User: A tryptophan sits on a strand in the binding site of my target, a putative acyl-CoA thioesterase II from the Pseudomonas syringae group. What suits this surface?

Target: MLGRAVQNGEVMTLIQGSFGAARESMIAVAAQPAPDLTPLEHCPELPFVSGLMPDYLRFMDVRWALGGMPYSNTPSPAIGGYVRFRDEQQARPLSEAYILALVDTWPPAILPHLNKPAPGSSLTWTIEFVQPQPALDTLQWCSYRAVIEHASDGYGHTAAALWSPEGELIAISRQTVTVFG

Starting 74-residue minibinder: HRIIIDVPDPGGDPANAIRIEIESDNPDDTAEALVLVDPDDPDSQRRVHVAFSRPGARYGTIQMTQLRPQFLFN

A model of the two together, with the target as the first chain:
Amino acid sequence: MLGRAVQNGEVMTLIQGSFGAARESMIAVAAQPAPDLTPLEHCPELPFVSGLMPDYLRFMDVRWALGGMPYSNTPSPAIGGYVRFRDEQQARPLSEAYILALVDTWPPAILPHLNKPAPGSSLTWTIEFVQPQPALDTLQWCSYRAVIEHASDGYGHTAAALWSPEGELIAISRQTVTVFG
Amino acid sequence: HRIIIDVPDPGGDPANAIRIEIESDNPDDTAEALVLVDPDDPDSQRRVHVAFSRPGARYGTIQMTQLRPQFLFN
């Protein structure tokens, strides 16, 4: 499947979907385990602050467990924690569109290395959905970890993943971002 | 097979509406859009997530490429 996001007559984003059927294989490798994170009850809430963060974050419930906040001058190889939709939302099945939102909630893992805000943009983003998908809803806590693989010359490369409340691998994420700072 | 998803501007400006145009060679393919927006704020920023689905698929990947740079924090 091939998609385009168009605004004001301009193509802003290209979207590609790739699919495959199951078949028998001699190859089996266990999924990457969920990270060993600070327990949820000990993690600070990321409060929504209108005007200081993107508006869509008002719908997201985030607990920070690993690494520093954006622009905190906290050089760390990773960020992570727990994420769900806020509990004032009606619980819905956690479809792939909602999983994209859970992953996209998190800032680029390189931003904590800065000591002040800087402009930036996503360049490419790839999500791979891992089967079998657990039956979850939008109010359950998923865990997240993003690792910086390399950053230089205004570009950052990260590998991330999302896990279910039971530590099942749900999705793998790769992103390249550019940051002017 | 073609799927169109229209995402209106909260403030009603047609130049800011987003159209998502999807083409597939499989008539069973579908798309789901999640639009995160404050419906009561005409200045609300939209965040749009589009997932493609093929019934019976074991493997699924979505790749996005930005053709126009955007700030990571709006």

Advisor: Binder strands pair with the target's backbone, including at that tryptophan, W125, while side chains reach nearby helices. Every structure, gain, loss and neutral effect here is computed, not measured. Each mutant is compared with the template, the best design so far.

User: Say whether R54K with L72E raises binding.

Advisor: It does in the prediction, and this mutant becomes the template. Loop residue K54 rests on target F19, as arginine did. Loop residue 72 gives up a backbone hydrogen bond and packing around target G120, P108 and V177, and only grazes target Q7. These contacts don't explain the gain.

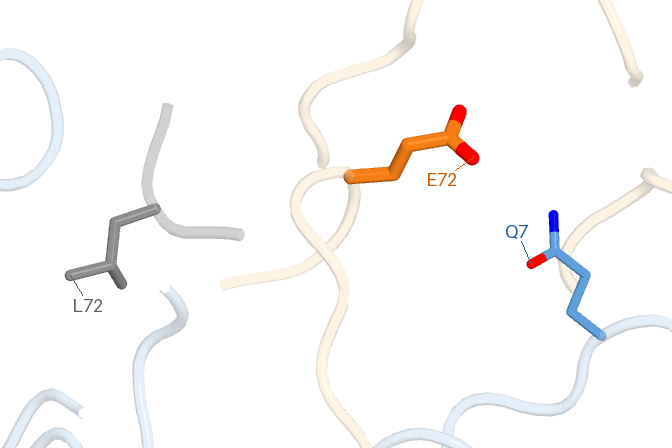
L72E near target Q7, with the old binder laid onto the new pose, the old side chain gray, the new orange and the target blue. Only one of the repeated predictions is pictured each time, with dashes for its possible hydrogen bonds; a bond that most other predictions lack is treated as absent in the text.

User: Does the E32L, M64K mutant bind more tightly than the template?

Advisor: No; predicted binding is weaker. Strand residue 32 loses its hydrogen bond to target S95. K64 keeps its strand pairing but stops packing against target W125, so a charge may suit this nonpolar spot poorly.

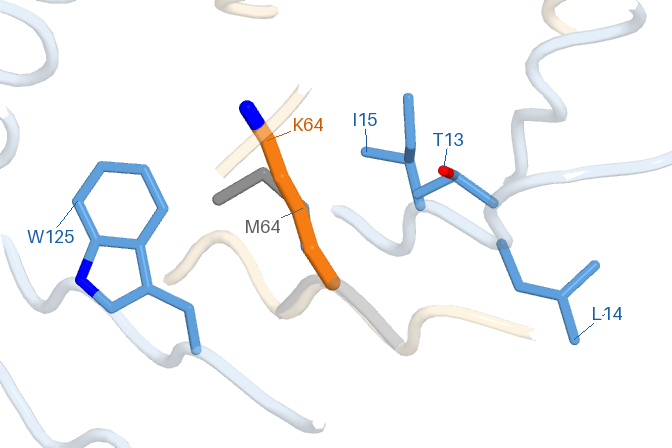
M64K beside target I15 and W125.

User: Do E32G and F52K bring about stronger binding?

Advisor: No, modelled binding weakens greatly. Strand residue F52 lies against target M1, I15, G17 and F19, whereas lysine reaches only F19. Glycine also drops the bond to target S95. Losing the ring's nonpolar surface plausibly matters, though neither substitution is isolated.

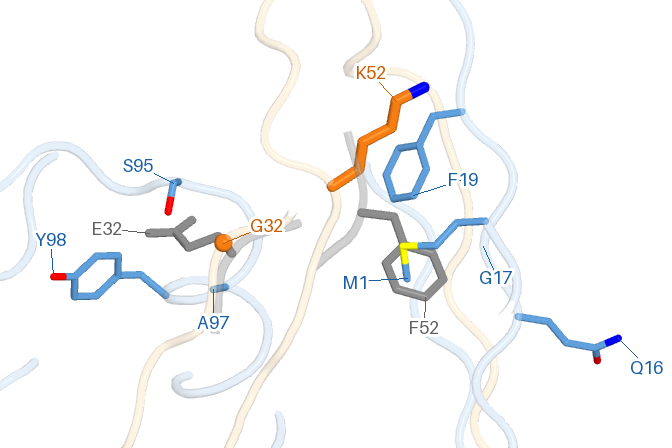
F52K and E32G with target M1, F19, S95 and A97.

User: Would E21S with L34Q leave the binder binding any differently?

Advisor: Yes, more weakly, as computed. S21 keeps its strand pairing with target R4 but loses the salt bridge. Strand residue 34 retains target A97 and Y98 but loses F85, suggesting that a polar amide fits this hydrophobic patch less well.

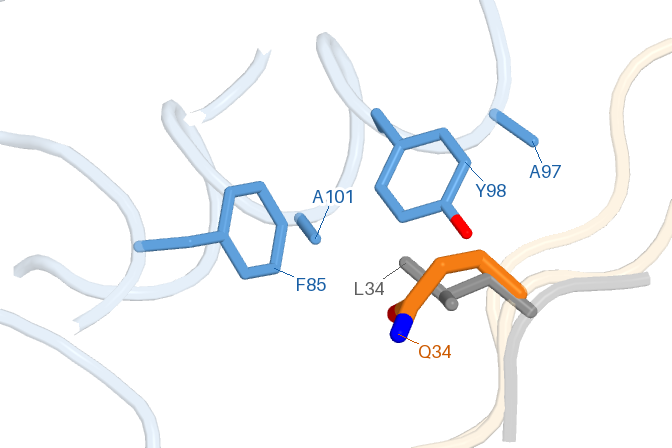
L34Q among target F85, A97 and Y98.

User: Gain, loss or no change from D29Q with R46M?

Advisor: A large predicted loss. Loop residue 29 still touches target M1, and loop residue 46 loses only a glancing contact with target Q7. Binder A15 loses its backbone bond to target N8, but the size of the drop remains unexplained.

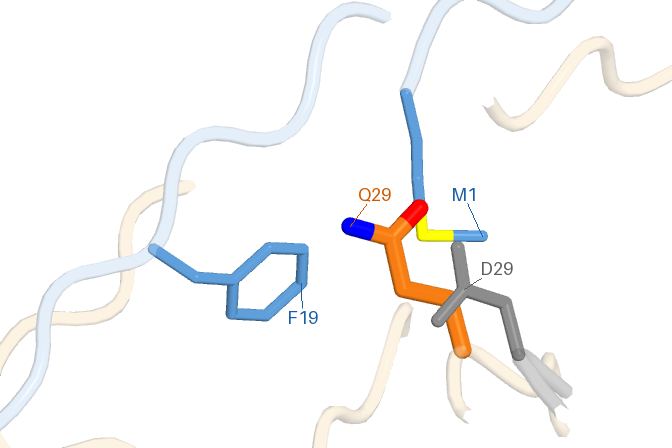
D29Q near target M1 and F19.

User: Is it true, as my colleague thinks, that the G60Y, M64Q mutant binds more poorly?

Advisor: No, it is predicted to bind more strongly, and becomes the template. Glycine offers only strand pairing with target F129; tyrosine keeps that and adds packing against target F19, E96 and F129. Q64, like methionine, touches target I15 and W125. The added ring may help, but the gain belongs to the pair.

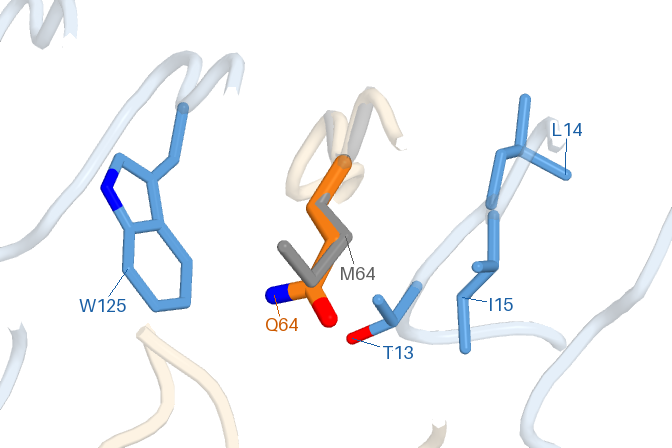
M64Q beside target I15 and W125.

User: Say whether A15Q with L67K raises binding.

Advisor: It doesn't; it lowers predicted binding. Loop residue Q15 gains a backbone bond to target N8. Loop residue 67 still meets target V11, M12 and L14, but now puts a charge among nonpolar side chains, a possible cost.

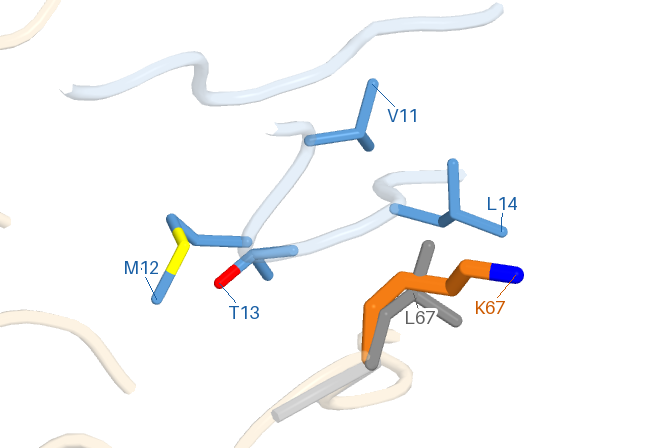
L67K against target V11, M12 and L14.

User: Does the E23L, R47M mutant bind more tightly?

Advisor: No; modelled binding is weaker. L23 preserves strand pairing with target L2. Strand residue 47 still touches target Y56 and adds A101, but trades its salt bridge to target D104 for simple packing, which probably serves that acid less well.

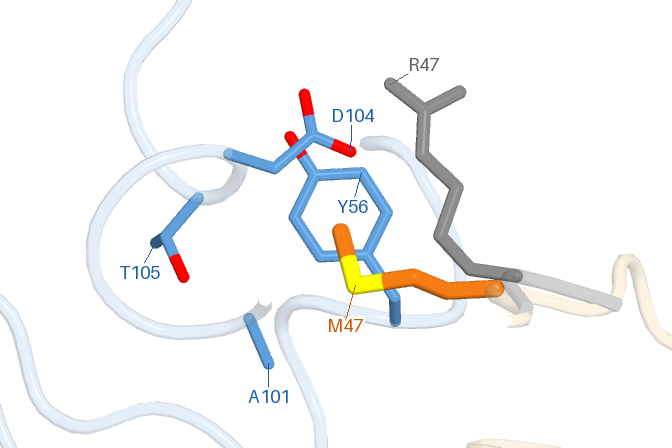
R47M with target Y56, A101 and D104.

User: Do Y59P and I62L bring about stronger binding?

Advisor: No; computed binding matches the template, which stays. Proline, lacking an amide hydrogen, loses strand pairing with target G20 but meets target F19, E96 and F129. L62 keeps its backbone bond while shifting its packing from target I127 to L100 and F129. These changes may offset each other.

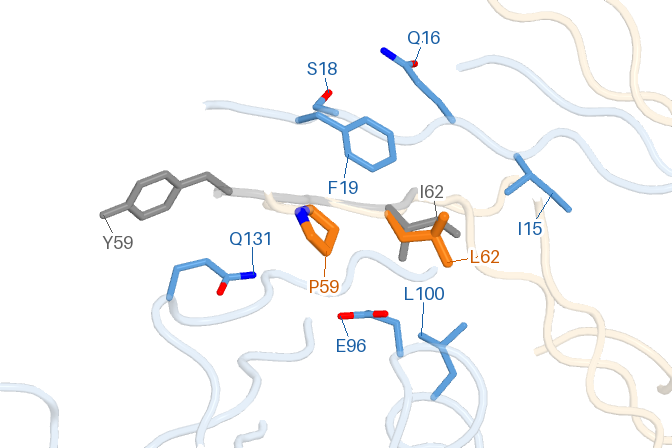
I62L and Y59P with target I15, F19, E96 and L100.

User: Would H49F with Q64I leave binding any different?

Advisor: Yes, it is expected to be weaker. Strand residue 49 gains target Y56 but loses its hydrogen bond to target D104 and its contact with W125. I64 loses target I15. Poorer packing at either position may be responsible.

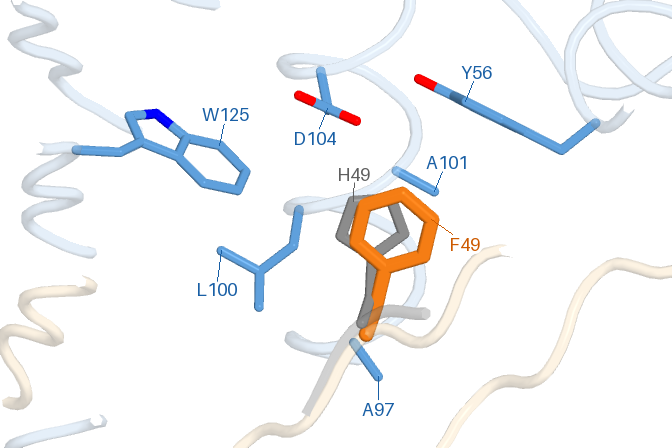
H49F among target Y56, D104 and W125.

User: Gain, loss or no change from E23K with L67V?

Advisor: A predicted loss. K23 reverses a charge but still pairs with target L2. The shorter V67 keeps target V11 and M12 yet misses L14, so reach may matter here.

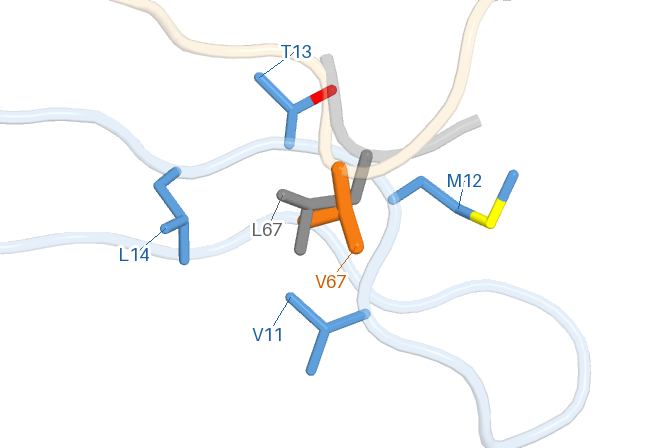
L67V near target V11, M12 and L14.

User: Is my colleague right that the R19M, V50A mutant binds more poorly?

Advisor: Yes, according to the prediction. M19 keeps its strand pairing with target V6. Trimming strand residue 50 to alanine removes its contact with target I15, possibly loosening the nonpolar packing.

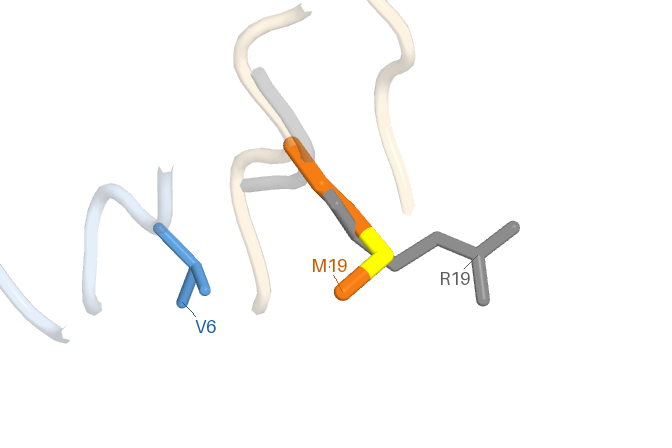
R19M beside target V6.

User: Say whether I18W with H49L raises binding.

Advisor: It doesn't; predicted binding is flat, and the template stays. Strand residue 18 extends from target Q7 onto A5, V6 and M12. L49 loses the hydrogen bond to target D104 but, unlike phenylalanine, keeps W125. That bond may be dispensable, or the new tryptophan may compensate.

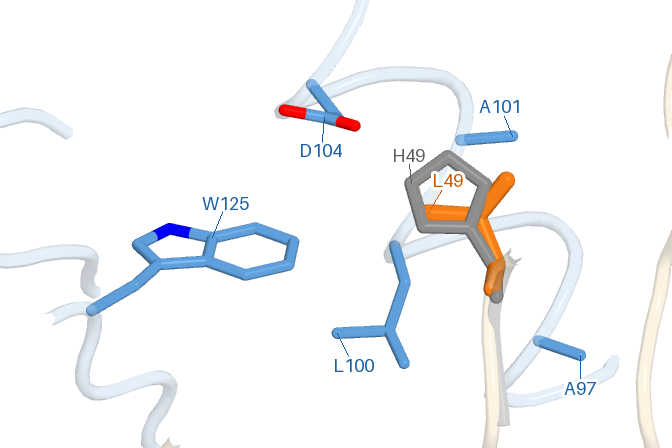
H49L among target L100, D104 and W125.

User: Does the E21D, E23D mutant bind more tightly?

Advisor: No, computed binding is essentially unchanged, so neither substitution is kept. Both shorter acids retain their charge and their backbone bonds to target R4 and L2, which probably explains the tolerance.

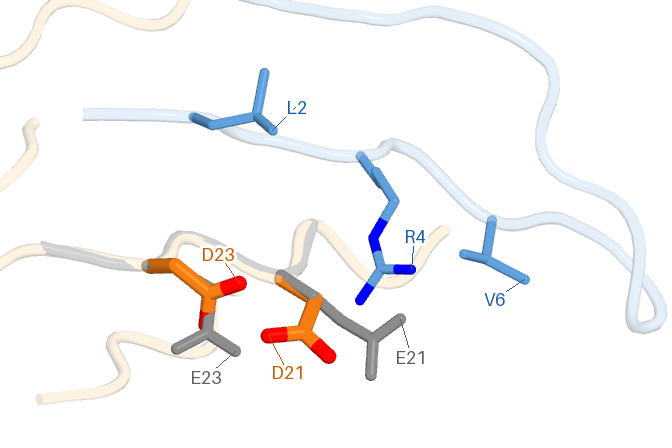
E21D and E23D along target L2, R4 and V6.

User: Do I22V and E32T bring about stronger binding?

Advisor: No; modelled binding matches the template, which is retained. Strand residue 22 goes from grazing target M1 to resting against it. T32 loses target S95 and A97, suggesting those contacts are not essential.

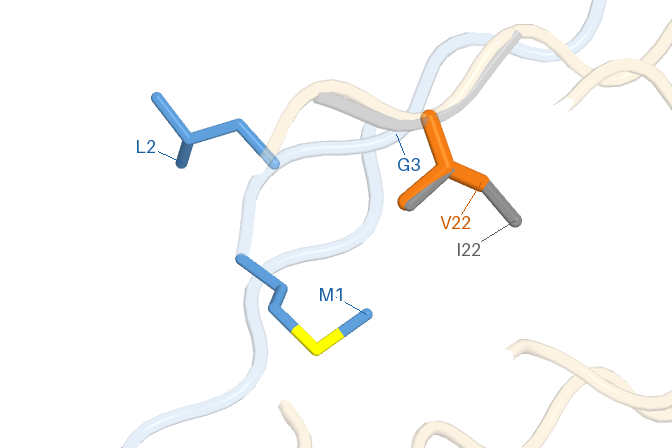
I22V beside target M1, L2 and G3.

User: Would F52W with R58N leave binding any different?

Advisor: Yes, weaker in the prediction. W52 touches the same target residues as phenylalanine. N58 keeps strand pairing with target G20 but loses target A22 and a hydrogen bond to Q131. Either those losses or the bulkier ring could be the cause.

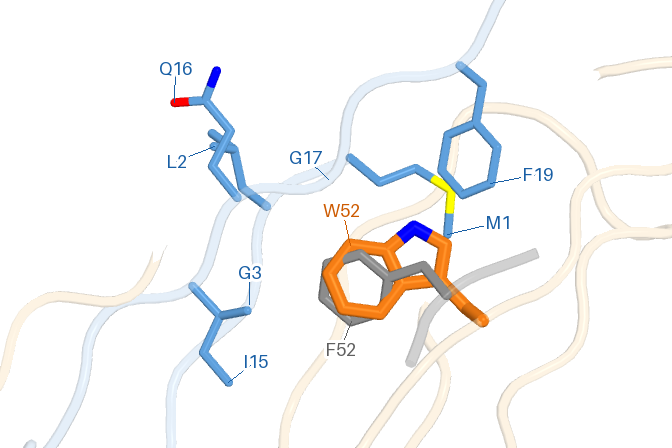
F52W against target M1, I15 and F19.

User: Which design is best overall?

Advisor: The one carrying R54K, G60Y, M64Q and L72E. It is predicted to bind far better than the start, with a confidently modelled interface.

Its sequence: HRIIIDVPDPGGDPANAIRIEIESDNPDDTAEALVLVDPDDPDSQRRVHVAFSKPGARYYTIQQTQLRPQFEFN

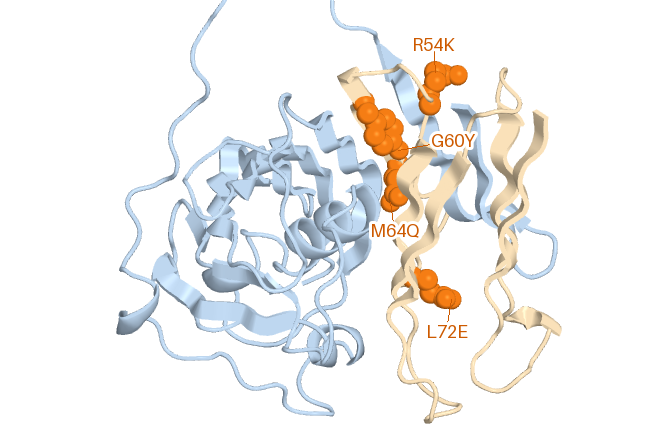
The whole final complex, target pale blue and binder pale orange, with side chains that differ from the start as orange spheres.

User: What does this target want from a binder?

Advisor: The predictions favor backbone pairing through binder positions 19, 21, 23 and 58 to 67, with close side-chain packing around it. Substitutions come in pairs, so individual preferences are inferences.

On the binder, they favor phenylalanine at 52 and tyrosine at 60 around target F19, leucines at 34 and 67 on hydrophobic patches, and valine at 50 against target I15. They also favor arginine at 47 for target D104, histidine or perhaps leucine at 49, and an uncharged residue such as glutamine at 64 that touches both target I15 and W125.

They argue against lysine at 52, 64 or 67, glutamine at 34, smaller side chains at 50 or 67, larger rings at 49 or 52, and combining D29Q with R46M.